# Substitutions in a nanobody against a RelE/ParE family toxin

The starting design is a nanobody (VHH) that sits across a helix, a loop and a strand of its target, a type II toxin-antitoxin system RelE/ParE family toxin from Geobacteraceae. All structures and binding outcomes here are computed rather than measured.

Target sequence: MSKEIVFLGDSREKLRDFPDETKICMGHALRTAQEGGKAFNAKPIKGIGGGATVIEICDNHDGNTYRVMYTVKIGSKLYVLHAFQKKSKKGIETPKPEIEIVKIRLKKAKELALEEQI

Starting nanobody: DVQLVESGGGLVHPGGSLRLSCAASGRTFSIYMMGWFRQAPGKDREFVAAIHWIVGRTYYADSVQGRFTISRDNDKNSVYLQMNSLKPEDTAVYYCAAELDPYAYLAGEDLIYWGRGTQVTVSS

Predicted complex (target, then binder):
């Protein structure tokens, strides 16, 4: 049974603005996650969410890096927390401002999952 | 199902090169991603490189970026890993892996298939 996907904040609109080839790559990765797997170009992000796992999908296109952050272990749904373009290829870590957005939206995802259970 | 056969492993001196090959057979039309993972003795299997089968986009672990190049030949259902500037730290069993398109896989199939692995040893 595929998990329902929920886009938080502006993550859907940001993803829609990615280059077409990047959207294909991200779409396959997100669908794999809905089926209970994890795409080869996705990895857990350490230091976020306590007990909740946040996973980052990465794609490079035309000198730019694109990232999508999601989680699958909060309630019954897959929550897309953030989508953004990282301008620098140096440094593999997500910039701190983007991490703060992820943390805020992870809190929202936890609230939504709790409300679903009540 | 998908079957994967690796070849090209061996013993090489530091700074040397090797080219790994992986041929896929079976339901290969359902593959959307192929790649390489490696496992050194006593360590967890780790991602090395991947290529998106449809788009051709490549992905690399930081530890191999700039030294390894993944490529594909869709007509032969094969992927290759060109490994340059090899270091002793690259010593491991290298596994080919394939991910099936989640829109095309059949009930009862796994989402991921693995080869048997090929040994790469970098030593003086």
């Amino acid at each position: 049974m595929s998990k329902e996907i929920v886009f938080l904040g502006d993550s859907r609109e940001k993803l829609r603005d990615f280059p077409d080839e990047t959207k294909i790559c991200m779409g396959h990765a997100l669908r794999t996650a809905q089926e209970g797997g994890k795409a080869f170009n996705a990895k857990p992000i350490k230091g976020i969410g306590g007990g909740a796992t946040v996973i980052e999908i990465c794609d490079n296109h035309d000198g730019n890096t694109y990232r999508v952050m999601y989680t699958v272990k909060i309630g019954s749904k897959l929550y897309v927390l953030h989508a953004f373009q990282k301008k620098s290829k140096k440094g593999i870590e997500t910039p701190k401002p983007e991490i703060e957005i992820v943390k805020i939206r992870l809190k929202k995802a936890k609230e939504l999952a709790l409300e679903e259970q009540i | 199902d998908v079957q994967l056969v690796e070849s090209g492993g061996g013993l090489v001196h530091p700074g040397g090169s090797l080219r790994l090959s992986c041929a896929a057979s079976g339901r290969t039309f359902s593959i959307y991603m192929m790649g390489w993972f490696r496992q050194a003795p006593g360590k967890d299997r780790e991602f090395v490189a991947a290529i998106h089968w449809i788009v051709g986009r490549t992905y690399y672990a930081d530890s191999v970026q700039g030294r390894f190049t993944i490529s594909r030949d869709n007509d032969k259902n094969s992927v290759y890993l060109q490994m340059n500037s090899l270091k002793p730290e690259d010593t491991a069993v290298y596994y080919c892996a394939a991910e099936l398109d989640p829109y095309a896989y059949l009930a009862g199939e796994d989402l991921i298939y693995w080869g048997r692995g090929t040994q790469v040893t970098v030593s003086s």

Numbering runs sequentially along each chain, not by an antibody scheme. Binder residues Met33, Phe37, Phe47, Ala50, Ala97, Glu99 and Ile112 surround target Phe40. All three CDR loops meet the target helix spanning Glu21 to Glu35, and CDR2 also reaches the strand around target Asp59. Each variant is built on, and compared with, the reference: the best design so far.

## 1. Met33 to Tyr

What happens when CDR1 Met33 becomes Tyr?

Prediction: The modelled interface deteriorates sharply. Met33 rests against target Phe40, whereas the variant cannot be placed reliably on the target. A rigid ring may not fit where flexible methionine does.

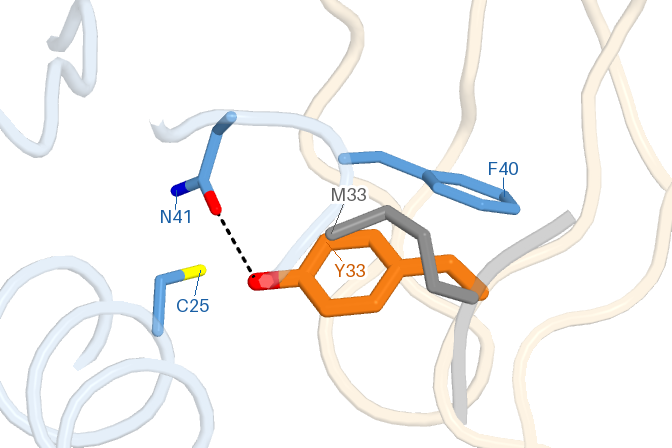
Met33 to Tyr near target Phe40 and Asn41, with the old side chain gray, the new one orange and target residues blue. Throughout, dashed lines are the polar contacts of just the one model drawn; some don't hold up in repeat predictions, and the text doesn't count them.

## 2. His52 to Tyr

How does Tyr compare with His52 in CDR2?

Prediction: The variant underperforms in silico. Both rings touch target Cys25, but tyrosine lacks histidine's hydrogen bond to target His28. Contacts elsewhere with target Ile24 and Ala39 also disappear, suggesting that the larger ring shifts the fit.

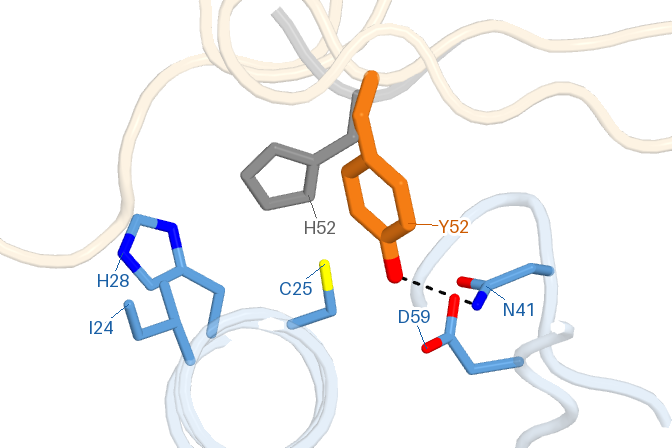
His52 to Tyr near target Ile24, Cys25 and His28.

## 3. Tyr103 to Arg

What follows from changing CDR3 Tyr103 to Arg?

Prediction: The modelled interface improves, and Arg103 enters the reference. Tyrosine lies against target His28 and Arg31; arginine touches only Arg31, despite their like charges. Meanwhile, binder Asp101 gains a hydrogen bond to target His28, and binder Pro102 meets target Glu35. The benefit may come from these neighbors.

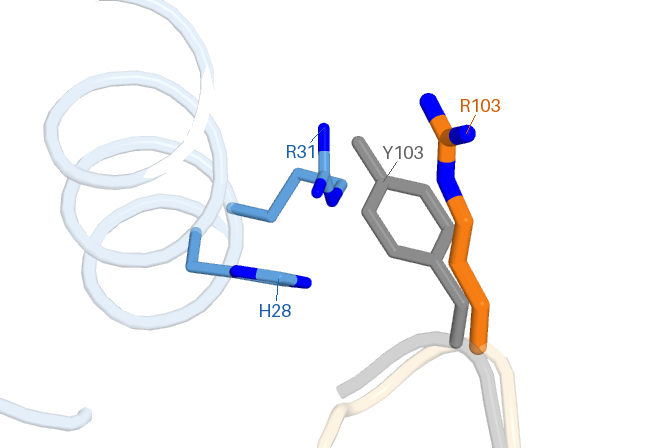
Tyr103 to Arg near target His28 and Arg31.

## 4. His52 to Tyr alongside Arg103

How does His52 to Tyr fare in the new reference?

Prediction: This is a far poorer predicted binder. Histidine contacts target Cys25 and hydrogen-bonds to target His28, but tyrosine yields no dependable binding orientation. Both backgrounds suggest a preference for the smaller ring.

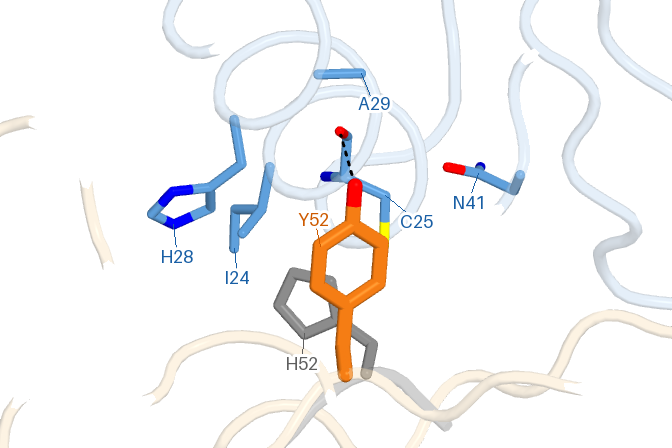
His52 to Tyr near target Cys25, His28 and Ala29.

## 5. Tyr105 to Arg

What does Arg do in place of CDR3 Tyr105?

Prediction: The substitution is computed to be favorable and is carried forward. In the reference, tyrosine only grazes target Glu35. Arginine forms a salt bridge with it, and this pairing of opposite charges plausibly explains the gain.

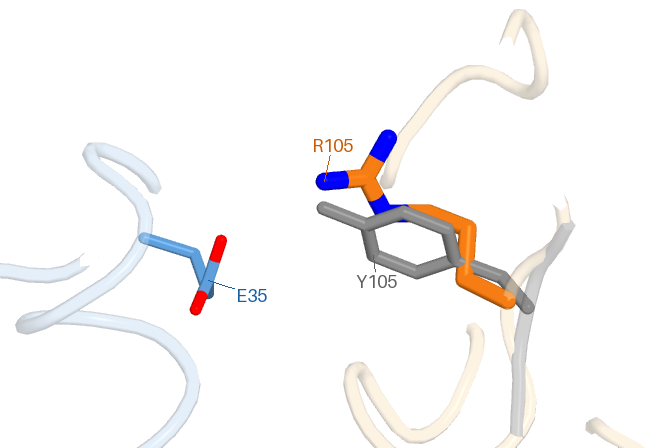
Tyr105 to Arg near target Glu35.

## 6. Val55 to Asn

What if CDR2 Val55 becomes Asn?

Prediction: The substitution is predicted to destabilize the complex severely. Valine nestles against target Glu21, Ile24 and Cys25, while the variant's placement is uncertain. This largely nonpolar contact probably offers too little to compensate an amide for leaving water.

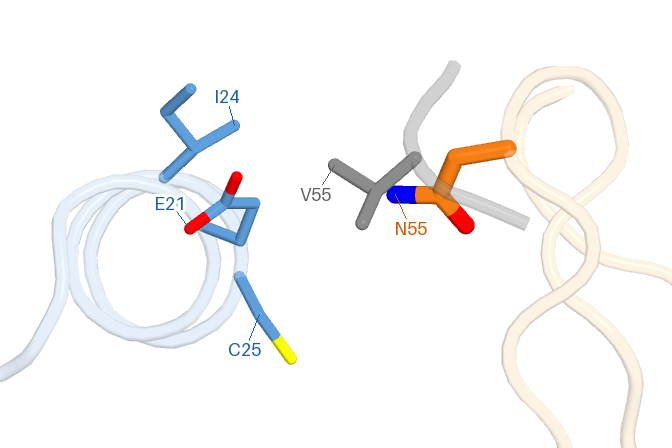
Val55 to Asn near target Glu21, Ile24 and Cys25.

## 7. Leu111 to His

How does the complex respond to Leu111 to His in CDR3?

Prediction: The modelled interface deteriorates. Histidine keeps leucine's contact with target Glu35 and adds a hydrogen bond to its backbone, while binder Pro102 gains contact with target Thr32. These contacts do not explain the decline.

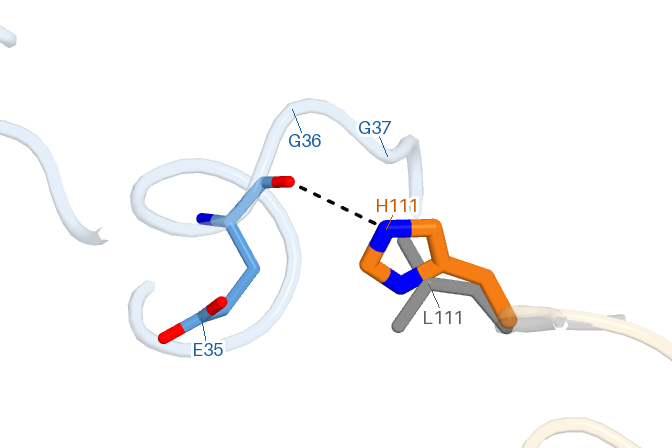
Leu111 to His near target Glu35, Gly36 and Gly37.

## 8. Tyr32 to Lys and Arg57 to Tyr

What comes of pairing Tyr32 to Lys in CDR1 with Arg57 to Tyr in CDR2?

Prediction: The pair is computed to be strongly unfavorable. Tyr32 touches target His28 and hydrogen-bonds to target Thr32. Arg57 forms salt bridges with target Glu21 and Asp59, plus hydrogen bonds to target His61 and the Asn60 backbone. The variant has no trustworthy docked arrangement, and neither substitution can be blamed alone.

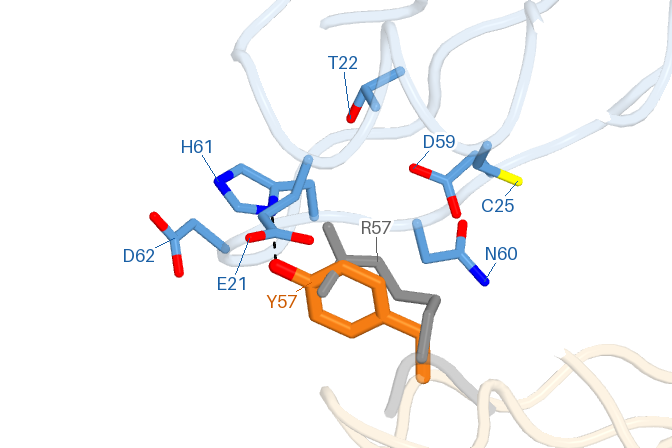
Arg57 to Tyr near target Glu21, Asp59, Asn60 and His61.

## 9. Pro102 to Trp

What is the effect of Pro102 to Trp in CDR3?

Prediction: The variant underperforms in silico by a wide margin. Tryptophan retains proline's contacts with target Arg31 and Glu35, and adds packing and a backbone hydrogen bond to target His28. However, binder Tyr32 and His52 lose their hydrogen bonds to the helix, and binder Val55 leaves target Ile24. The bulky ring may unsettle the neighboring loops.

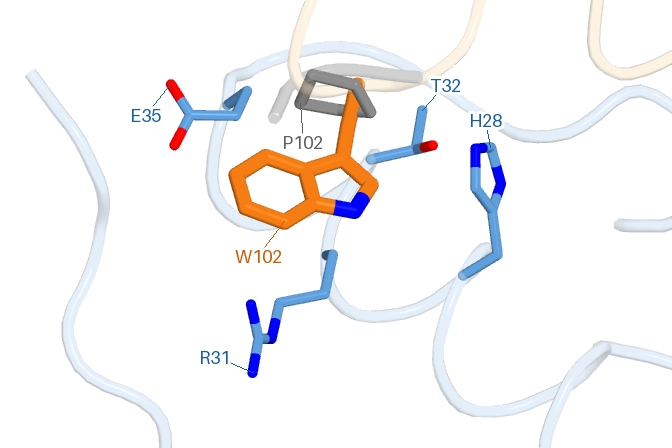
Pro102 to Trp near target His28, Arg31, Thr32 and Glu35.

## 10. Glu99 to Pro

What happens when Pro replaces CDR3 Glu99?

Prediction: The modelled interface deteriorates greatly. Glutamate touches target Ala39 and Phe40 and hydrogen-bonds to the Phe40 backbone. Proline keeps only the Phe40 packing. The missing bond, proline's constrained backbone, or both could be responsible.

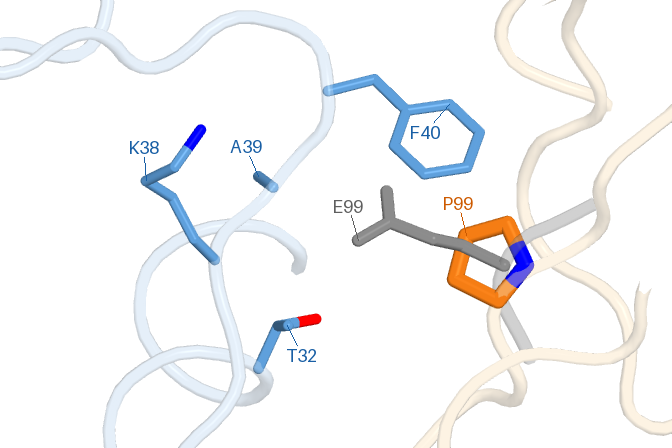
Glu99 to Pro near target Ala39 and Phe40.

## 11. Glu99 to Gln and Ala104 to Arg

How do Glu99 to Gln and Ala104 to Arg fare together in CDR3?

Prediction: The variant outperforms the reference in silico, and both substitutions are kept. Glutamine preserves glutamate's contacts and adds a hydrogen bond to the target Lys38 backbone, consistent with an amide's ability to donate as well as accept. Binder Met33 also gains packing with target Asn41, and binder Asp101 with target His28. Neither Ala104 nor Arg104 steadily touches the target, but the substitutions' contributions cannot be separated.

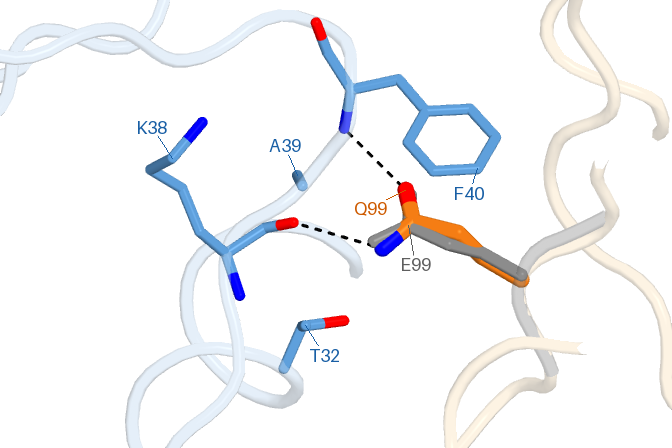
Glu99 to Gln near target Lys38, Ala39 and Phe40.

## 12. Leu111 to Pro

What if CDR3 Leu111 becomes Pro?

Prediction: The modelled interface is about as good as before, so Leu111 stays. Leucine touches target Glu35, while proline has no persistent target partner. That contact appears dispensable, although histidine shows that the choice of residue still matters.

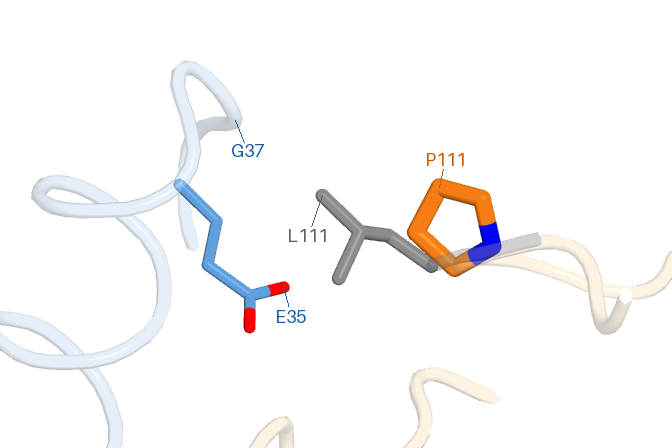
Leu111 to Pro near target Glu35 and Gly37.

## 13. Tyr59 to Leu

How does Leu compare with CDR2 Tyr59?

Prediction: The variant is a poorer predicted binder. Leucine still touches target Asn41 but loses tyrosine's packing and hydrogen bond with target Asp59. Binder Phe47 also parts from target Phe40. Tyrosine's reach and hydroxyl probably suit this site.

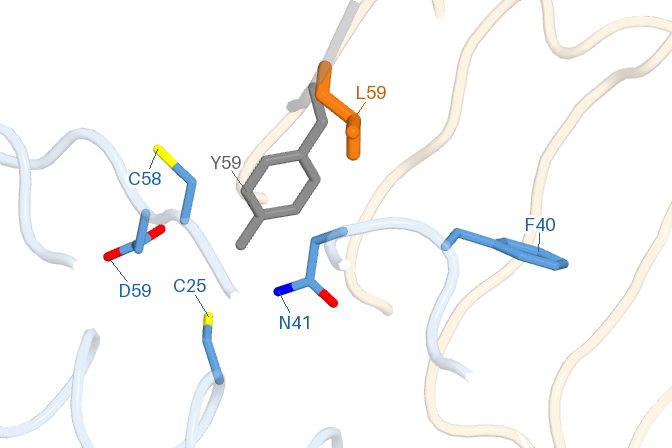
Tyr59 to Leu near target Phe40, Asn41 and Asp59.

## 14. Gly35 to Leu

What follows from changing CDR1 Gly35 to Leu?

Prediction: The substitution is computed to be highly unfavorable. Glycine scarcely reaches target Phe40. Leucine packs against it, as binder Tyr59 now does, but binder Phe37 loses that contact, and binder Met33 and Tyr59 leave target Asn41. The added side chain seems to crowd the pocket.

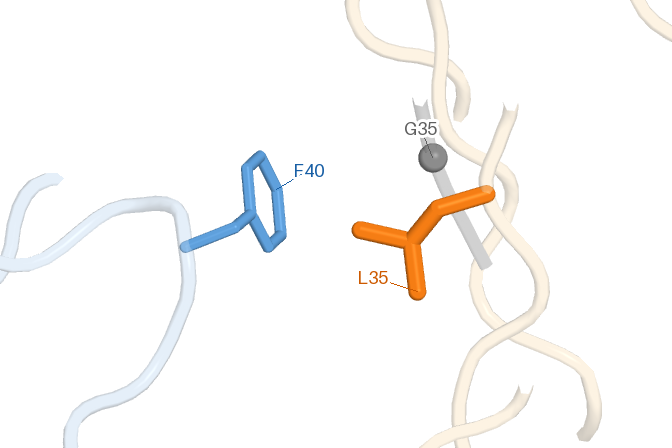
Gly35 to Leu near target Phe40.

## 15. Met34 to Ile

What does Ile do in place of CDR1 Met34?

Prediction: Computed binding is essentially unchanged, and Met34 remains. Either residue only brushes target Phe40, which may be why this nonpolar exchange matters little.

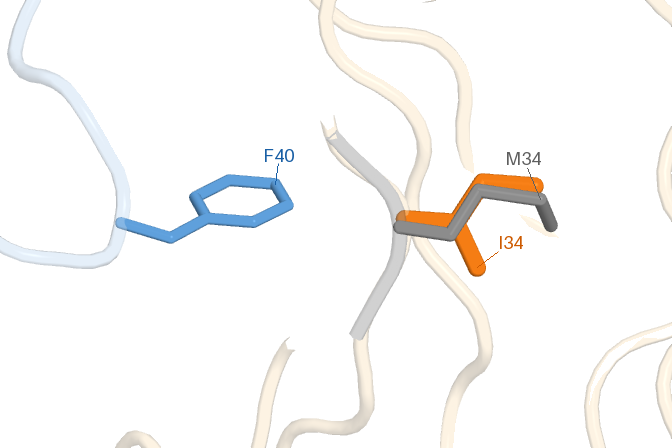
Met34 to Ile near target Phe40.

## 16. Ile54 to Val

What is the effect of Ile54 to Val in CDR2?

Prediction: The variant roughly matches the reference in silico and is not adopted. Both side chains make only glancing contact with target His28, so isoleucine's extra carbon probably contributes little.

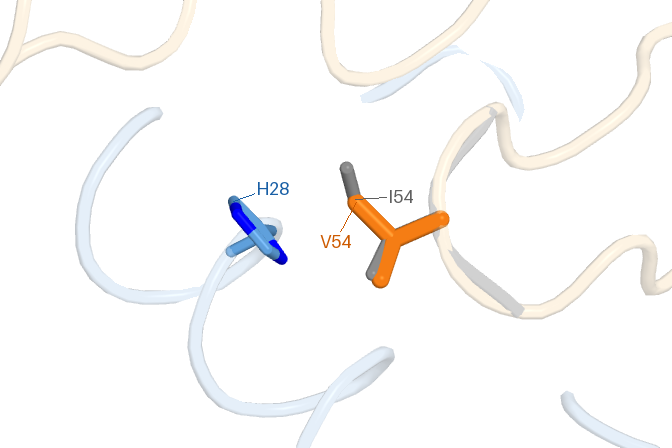
Ile54 to Val near target His28.

## 17. Val55 to Ile and Arg57 to Ile

What happens when CDR2 Val55 and Arg57 both become Ile?

Prediction: The pair is predicted to destabilize the complex. Ile55 keeps valine's partners. Ile57 merely rests against target Asp59, without arginine's salt bridges and hydrogen bonds. Their loss is a plausible cause, though neither substitution is tested alone.

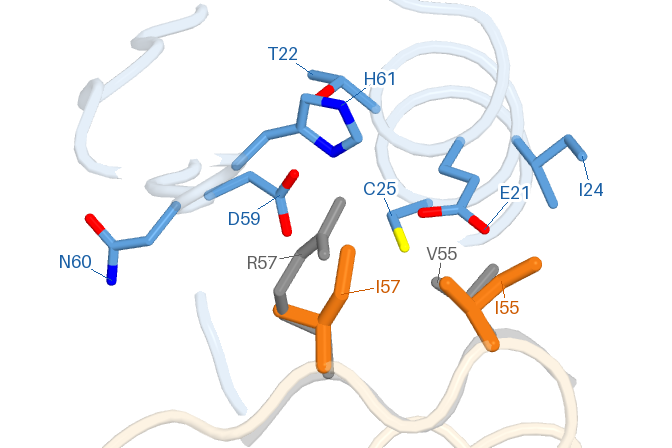
Val55 to Ile and Arg57 to Ile near target Glu21, Ile24, Cys25 and Asp59.

## 18. Arg103 to Asp and Arg105 to Lys

What comes of combining Arg103 to Asp with Arg105 to Lys in CDR3?

Prediction: The pair is computed to be about neutral, so the reference stands. Asp103 replaces a like-charge contact with a salt bridge to target Arg31, but Lys105 loses the bridge to target Glu35, and binder Met33 leaves target Asn41. Gains and losses may cancel.

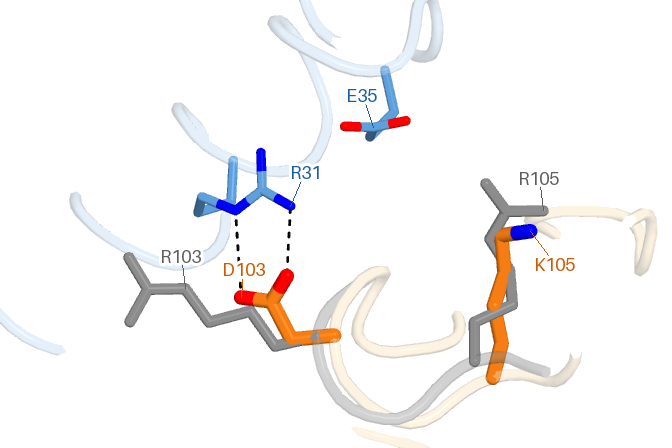
Arg103 to Asp and Arg105 to Lys near target Arg31 and Glu35.

## The final design

The best design is variant 11, carrying Glu99 to Gln, Tyr103 to Arg, Ala104 to Arg and Tyr105 to Arg. It is a far better predicted binder than the start, with a confidently modelled interface.

Final nanobody: DVQLVESGGGLVHPGGSLRLSCAASGRTFSIYMMGWFRQAPGKDREFVAAIHWIVGRTYYADSVQGRFTISRDNDKNSVYLQMNSLKPEDTAVYYCAAQLDPRRRLAGEDLIYWGRGTQVTVSS

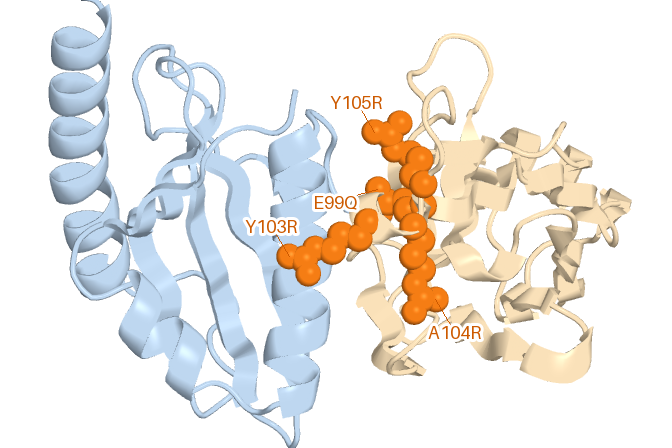
The final complex, with the target pale blue, the binder pale orange and side chains that differ from the start as orange spheres.

## What this target wants

Around target Phe40, the predictions favor a largely nonpolar binder pocket: Met33, Phe37, Phe47, Ala50, Ala97 and Ile112, with Gly35 leaving room. Beside it, they favor a hydrogen-bonding side chain at binder position 99 to engage the target backbone.

Along the helix and strand, they favor keeping nonpolar Val55 and hydrogen-bonding His52 and Tyr59 in the binder. Its aromatic Tyr32 and positive Arg57 also appear valuable, though that evidence comes from paired substitutions. In CDR3, Arg105 complements target Glu35, and Arg103 is preferred to tyrosine, perhaps indirectly.

The predictions argue against tyrosine at binder positions 33 and 52, added bulk at 35 and 102, asparagine at 55, proline at 99 and histidine at 111. They disfavor gaining a contact at the expense of established packing and hydrogen bonds nearby.